# Recognition of an Rrf2 family regulator by a minibinder

The target is a bacterial Rrf2 family transcriptional regulator.

Target sequence: MILSTKITYSVRALAYLALHGPAEGFLSLTQVANGEGISLNYLAHLFSRLRARGIIESVRGRRGGYRLARQPAEISLQEIIDAVDMGDFLNLNLPPEIEDQSSCRMVTDLLWTGFDRHIRHYLTGTTLASVLERAA

Starting binder sequence: DKDDDYVVIIIPPGESDEEIYEKLKEFVKKLAKKLKKEGVFKILQKEFVEKMYQTILLLRDILGPKEGMKIEVDVKKYEFTFEVEN

A model of the two together, with the target as the first chain:
């Protein structure tokens, strides 16, 4: 796994919506893209996925745009990752001959399953609100 | 001493990418030695270190530079723990 810009940019864009969005309104895709230095086309693809998961919502029209669909405290980091990374984040692809060895399986179970479980637990329990508070 | 049963890595806030990577290499090397599985770890070391490295960098990028991290393995119980320290 290579560090995913999808995840980083998604968290930055969502934080921007939380910090700069009007209480009773929306921000345009262009406003968010310019605010975070993300290309418009790339952000559109990320927002399409985030909207499909109910993390953001959109309204068409002159006063339309995007906003968070839930409070930052109700949006976990794991949900964001699942929306934009499609489950590739913590995958391990080992050569088949290594997977068949019992000694390799024991080490893989300790390191990979343990690491994966603790990271997923942390991400499930950590919210966008936590990210915003730490940025302050 | 109970230190023989554990391998620990602490990544303080603001640690450089290069220092994080080197600490992870040393962590995996120590773990392989304590588990007496150095041959297996030679095969797995690159992928595991890289996976941990990219995960830690991602978490730091999301959480901000003020966060430290701790990883600990109990080599007798085969238990892995991960903590964010602020």
């Amino acid at each position: 796994m290579i560090l995913s810009t999808k995840i980083t940019y998604s968290v930055r864009a969502l934080a921007y919506l939380a910090l700069h969005g009007p209480a009773e309104g929306f921000l345009s895709l262009t406003q968010v893209a310019n605010g975070e230095g993300i290309s418009l086309n790339y952000l559109a693809h990320l927002f399409s996925r985030l909207r499909a998961r109910g993390i953001i919502e959109s309204v068409r029209g002159r006063r339309g745009g995007y906003r968070l669909a839930r409070q930052p405290a109700e949006i976990s980091l794991q949900e964001i990752i699942d929306a934009v990374d499609m489950g590739d984040f913590l995958n391990l692809n080992l050569p088949p001959e290594i997977e068949d060895q019992s000694s390799c399986r024991m080490v893989t179970d300790l390191l990979w399953t343990g690491f994966d479980r603790h990271i997923r637990h942390y991400l499930t329990g950590t919210t966008l609100a936590s990210v915003l508070e730490r940025a302050a | 001493d109970k230190d023989d049963d554990y391998v620990v890595i602490i990544i303080p806030p603001g640690e450089s990418d290069e220092e994080i990577y080197e600490k992870l290499k040393e962590f995996v090397k120590k773990l392989a030695k304590k588990l007496k599985k150095e041959g297996v770890f030679k095969i797995l070391q690159k992928e595991f270190v890289e996976k941990m490295y990219q995960t830690i960098l991602l978490l730091r990028d999301i959480l901000g530079p003020k966060e430290g991290m701790k990883i600990e393995v109990d080599v007798k119980k085969y238990e892995f723990t991960f903590e964010v320290e602020n």

All complexes here are computer models, and the binding outcomes drawn from them are predicted rather than measured.

## Helix 2 and the neighboring strands

The first mutant combines T55P, E72V and F80M in the binder. T55, on helix 2, touches target F115 and I119, while E72 has no lasting contact. F80, on strand 3, lies against target G114 and F115, and its backbone hydrogen-bonds to H118.

Predicted affinity is essentially unchanged, so the starting design remains the running best. The binder shifts, bringing P55 to target F89 and L90. M80 meets target L111, W112 and F115 and forms a backbone hydrogen bond with F115. Gains and losses may cancel.

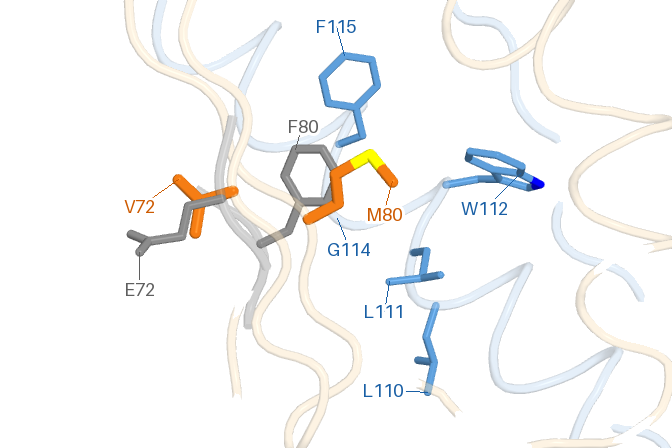
Binder replacements F80M and E72V, with old side chains gray, new ones orange, and target residues including L111, W112 and F115 blue. The close-ups each come from a single predicted structure, whose polar contacts are dashed; the text follows the consensus of the predictions, so the two can differ.

The next mutant pairs T55P with E26K, at a helix 1 position lacking steady target contact. Predicted affinity decreases. P55 touches target F89, L90 and F115 but gives up I119. Proline removes a helical hydrogen bond, a plausible cost that the other replacements may have offset in the first mutant, though E26K could also contribute.

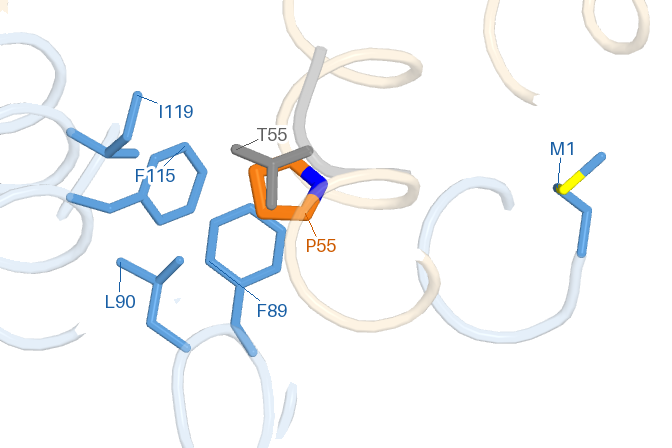
Binder T55P with target F89, L90, F115 and I119.

Q54E, alone, puts a charge on a helix 2 residue that touches target M1. Predicted affinity holds steady, and the replacement is not kept. E54 only grazes target I2, suggesting that the glutamine's contact contributes little.

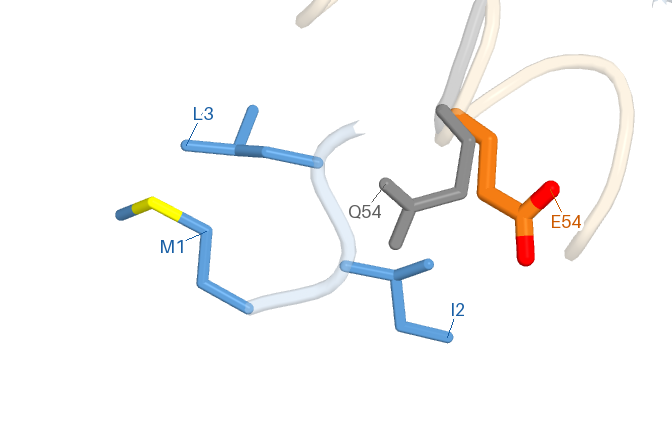
Binder Q54E with target M1, I2 and L3.

K42E and L57M alter two helix 2 residues without persistent target partners. There is no appreciable change in predicted affinity, and neither is retained. The new side chains also stay clear of the target, which probably explains why even a charge reversal is tolerated.

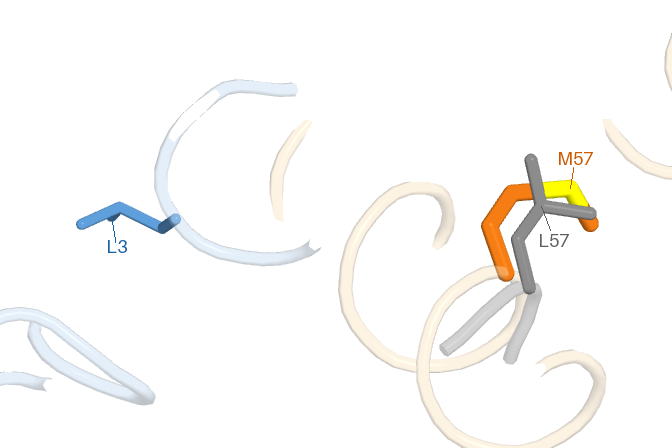
Binder L57M with target L3.

Another mutant carries L35F, E67I and F80K. Binder L35 touches target L110, E67 forms a salt bridge with target R134, and F80 covers target G114 and F115.

The combination decreases predicted affinity. F35 still meets target L110, but I67 loses the bridge. K80 hydrogen-bonds to the backbone of target L111, yet places a charge among nonpolar groups. The cost of stripping water from that charge is a likely contributor, although no replacement is isolated.

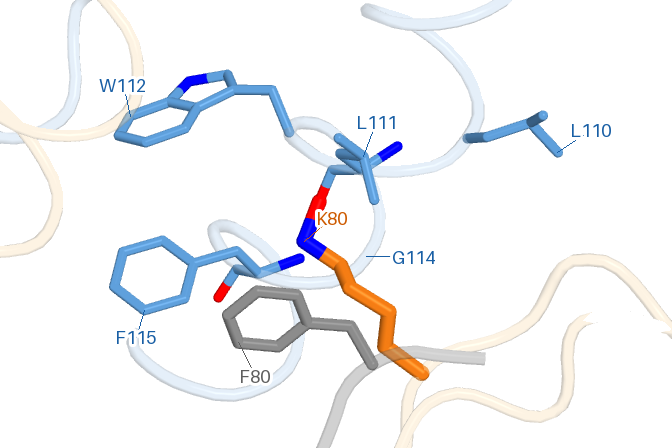
Binder F80K with target L111, G114 and F115.

## The middle of helix 2

K51W, L57I and L59Y come together. Binder K51 hydrogen-bonds to the backbone of target L90 and N91 and rests against L90 and W112. Binder L57 has no regular partner, and L59 brushes target I119, Y122 and L123.

Predicted affinity decreases sharply. The model yields no reliable binding arrangement, so new contacts cannot be read. Tryptophan cannot reproduce lysine's several hydrogen bonds to backbone carbonyls, and either new aromatic side chain might crowd the interface.

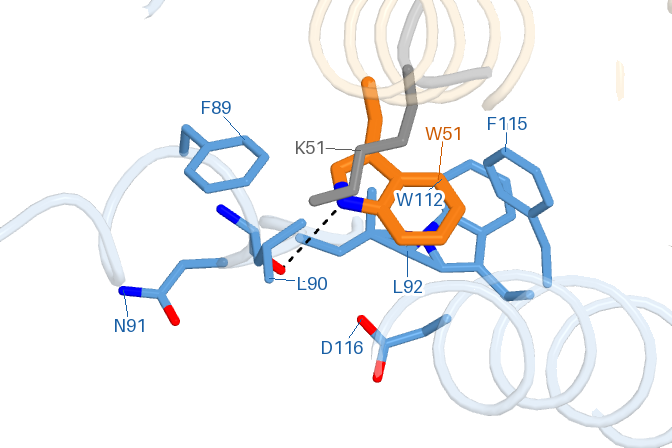
Binder K51W with target L90, N91 and W112.

The following mutant contains L31I, E50L and M52F. Binder L31 contacts target L111, M52 contacts target F115, and E50 has no steady partner. Predicted affinity stays level, leaving the running best in place. I31 and F52 keep the same partners and L50 finds none, so these contacts appear to accept other hydrophobic shapes.

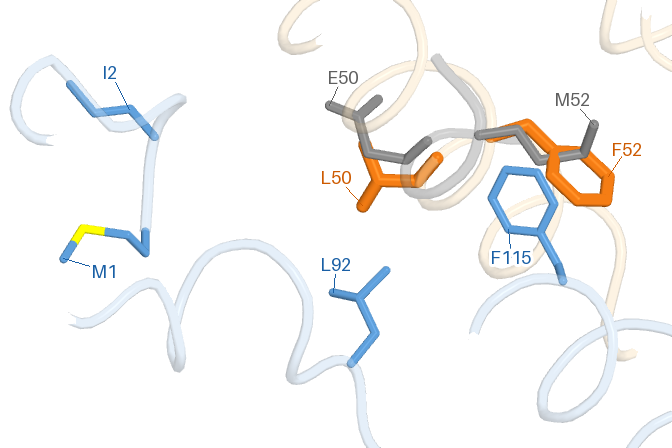
Binder M52F and E50L with target M1, I2, L92 and F115.

F48L, L59I and E67R change the binder's ring against target L111 and W112, its light contact near target I119, and its salt bridge to target R134. Predicted affinity is about the same, and the set is dropped. L48 keeps both partners, I59 settles against target I119, and R67 only skims target S130 and R134. The bridge seems dispensable, unless the other replacements compensate.

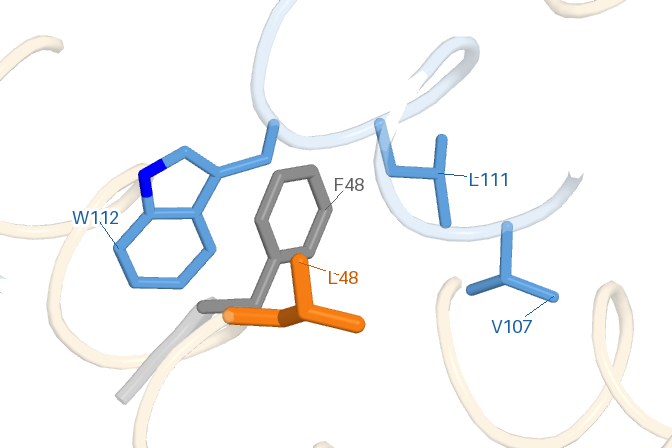
Binder F48L with target V107, L111 and W112.

## The binder's sheet

I9A shortens a strand 1 residue that makes no sustained contact with the target. Predicted affinity increases, and this mutant becomes the running best. A9 has no target partner either, and binder Y78 loses its contact with target M106. The contacts do not explain the gain; an adjustment within the binder's fold is one possibility.

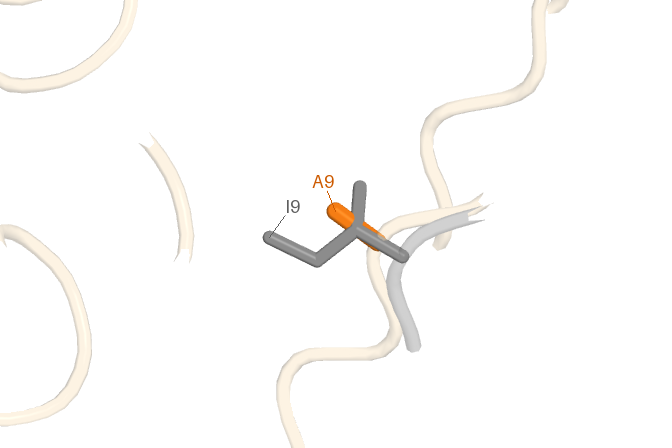
Binder I9A, with no target residue near enough to draw.

On this background, F82N replaces a strand 3 ring that sits against target I119 and Y122. A large decrease in predicted affinity follows. N82 touches target H118 and hydrogen-bonds to it through the binder backbone, but leaves both former partners. As the only replacement, it suggests that a small polar residue cannot substitute for hydrophobic coverage here.

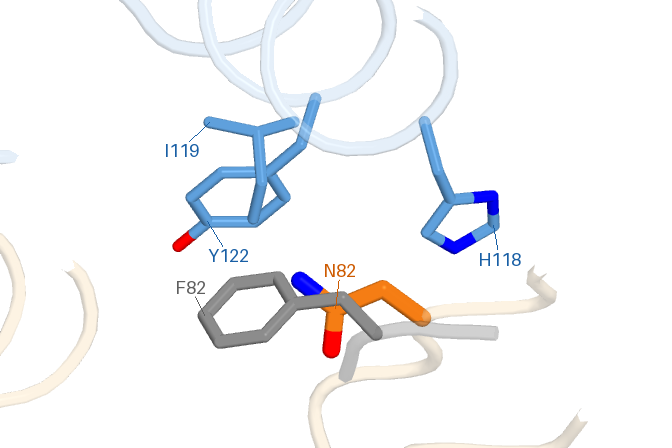
Binder F82N with target H118, I119 and Y122.

Q54E and F80M are next combined. In the running best, Q54 has no stable contact, while F80 meets target G114, F115 and H118. Predicted affinity increases, and both replacements join I9A.

E54 lightly touches target I2 and L3. M80 lies against target L111 and F115, again forming a backbone-to-backbone hydrogen bond with F115. Flexible methionine may seat the strand better. However, each replacement appeared earlier in a mutant that brought no gain, so the benefit may depend on their pairing or on I9A.

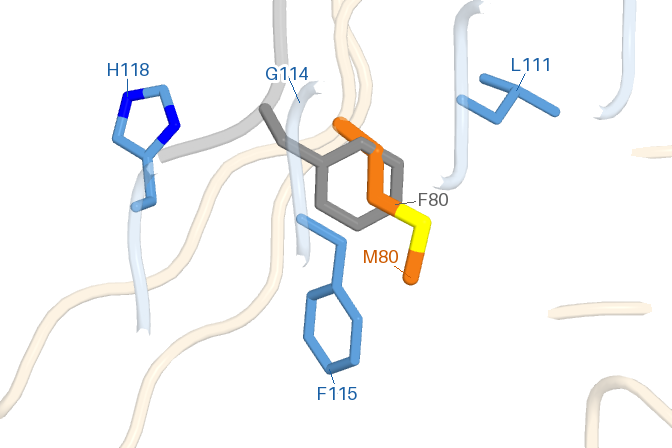
Binder F80M with target L111, G114, F115 and H118.

## Around target C104 to W112

F41Y, Y78R and T81I form the next mutant. Binder F41 touches target V107, Y78 spans target V107 and L110, and T81 meets target H118.

Predicted affinity decreases greatly. I81 keeps its partner, but Y41 disengages and R78 retains only target L110. Binder L44 also loses target I98 and C104. Added polarity at positions 41 and 78 may loosen this largely nonpolar patch, though the individual effects cannot be separated.

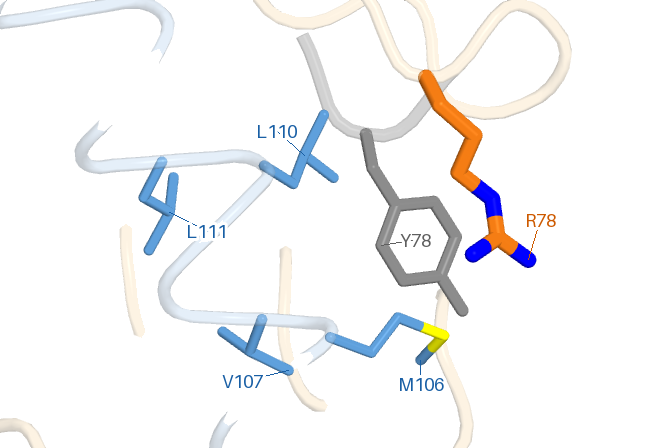
Binder Y78R with target M106, V107, L110 and L111.

L44M, L57I and Y78S follow. Binder L44 contacts target L94, I98 and C104, L57 reaches target L3, and Y78 covers target V107 and L110.

Predicted affinity scarcely moves, and the running best stands. M44 adds target T108, I57 loses its contact, and S78 keeps only target L110. A ring at position 78 thus seems inessential, although methionine's extra reach may mask a loss.

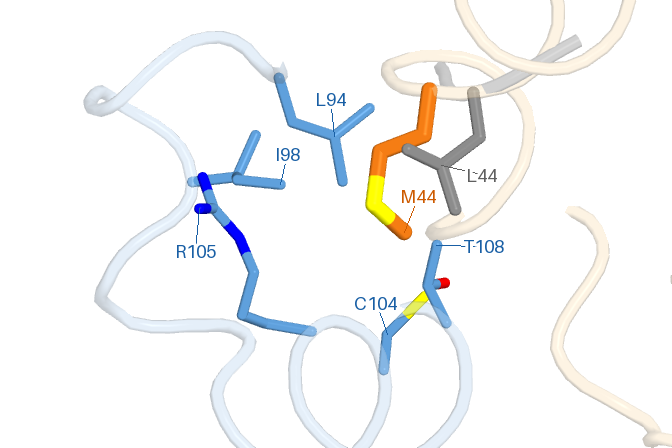
Binder L44M with target L94, I98, C104 and T108.

F41M, I43H and F48Y all fall on helix 2. Binder F41 touches target V107, I43 touches target I98, and F48 now sits among target L92, T108 and W112.

Here predicted affinity decreases. M41 reaches target V107 and L111, and Y48 hydrogen-bonds to target T108 but leaves W112. H43 merely grazes target I98. The new hydrogen bonding may not repay the burial of a hydroxyl and the loss of nonpolar contacts.

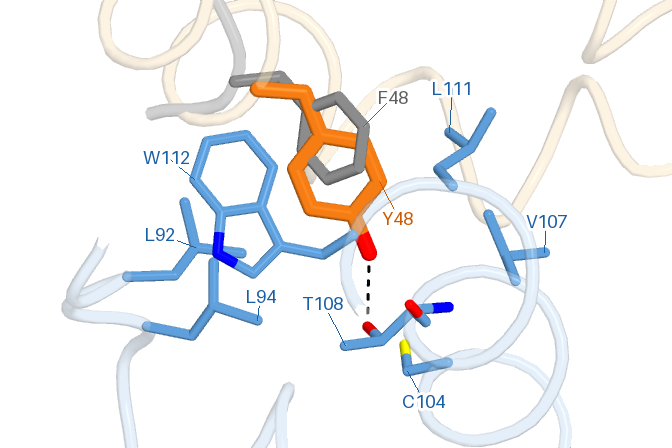
Binder F48Y with target L92, V107, T108, L111 and W112.

## Helix 2 and the loop beyond it

Another mutant combines F48L, L59I and P65D. Binder F48 contacts target L92, T108 and W112, L59 rests on target I119 and L123, and loop residue P65 has no steady partner. Predicted affinity increases, and all three enter the running best.

L48 keeps target L92 and W112, I59 makes only glancing contacts, and D65 makes none. Elsewhere, binder L44 gains target V107 and binder E47 gains target L92, hinting that the helix resettles. F48L and L59I gave no gain alongside E67R, so the different third replacement or the changed background may matter.

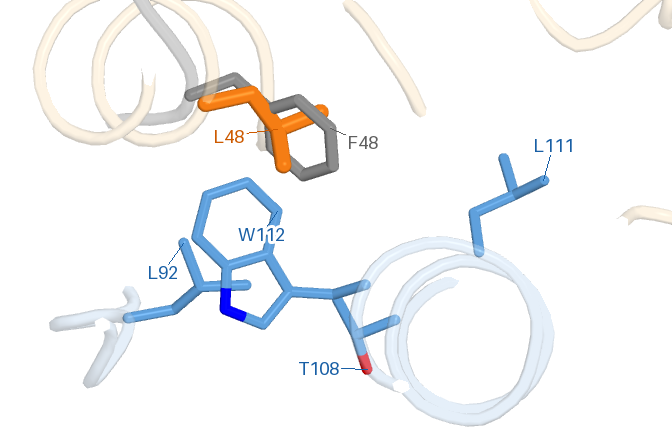
Binder F48L with target L92, T108, L111 and W112.

I59V and L63D alter the end of helix 2. Binder I59 brushes target I119, Y122 and L123, while L63 nestles among target L77, Y122, T126, S130, V131 and R134.

Predicted affinity decreases steeply. V59 touches target Y122. D63 gains a hydrogen bond to target Y122 and a salt bridge with R134 but abandons the rest of the pocket. A carboxylate in place of enclosed leucine is the likelier cause, though I59V may contribute.

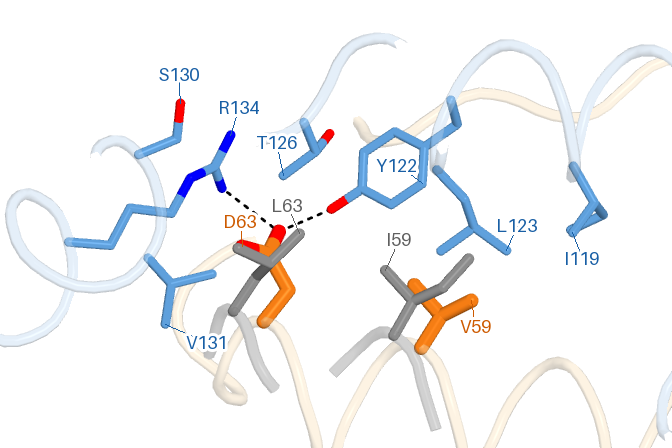
Binder L63D and I59V with target Y122, T126, V131 and R134.

## What the target wants from a binder

The best design overall carries I9A, F48L, Q54E, L59I, P65D and F80M. Its interface is modeled with confidence, and its predicted affinity is far above that of the start.

Final binder sequence: DKDDDYVVAIIPPGESDEEIYEKLKEFVKKLAKKLKKEGVFKILQKELVEKMYETILLIRDILGDKEGMKIEVDVKKYEMTFEVEN

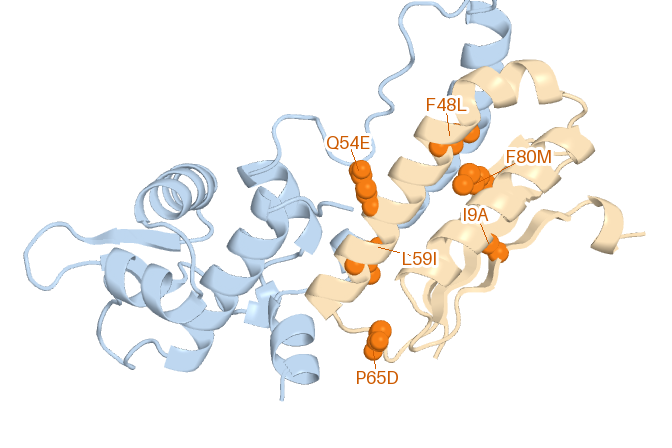
The final complex, with the target pale blue, the binder pale orange and side chains that differ from the start as orange spheres.

The predictions favor a broad hydrophobic face built from helix 2 and strand 3. The clearest single case is binder F82, whose ring covers target F115, I119 and Y122. Combined replacements also support leucine at 63 in the pocket by target L77 and V131, nonpolar residues at 41, 43 and 44 around target I98, C104 and V107, and leucine or phenylalanine at 48 against target W112. Methionine suits position 80, at least together with E54 and A9, and that small alanine helps without touching the target.

Favored designs keep binder K51 hydrogen-bonded to the target's loop backbone and retain threonine at 55. The predictions argue against asparagine at 82 and, less directly, against charges at 63 or 80, proline at 55, bulky rings at 51 and 59, and tyrosine at 41 or 48. On this surface, a new hydrogen bond or salt bridge is not expected to make up for lost hydrophobic contact.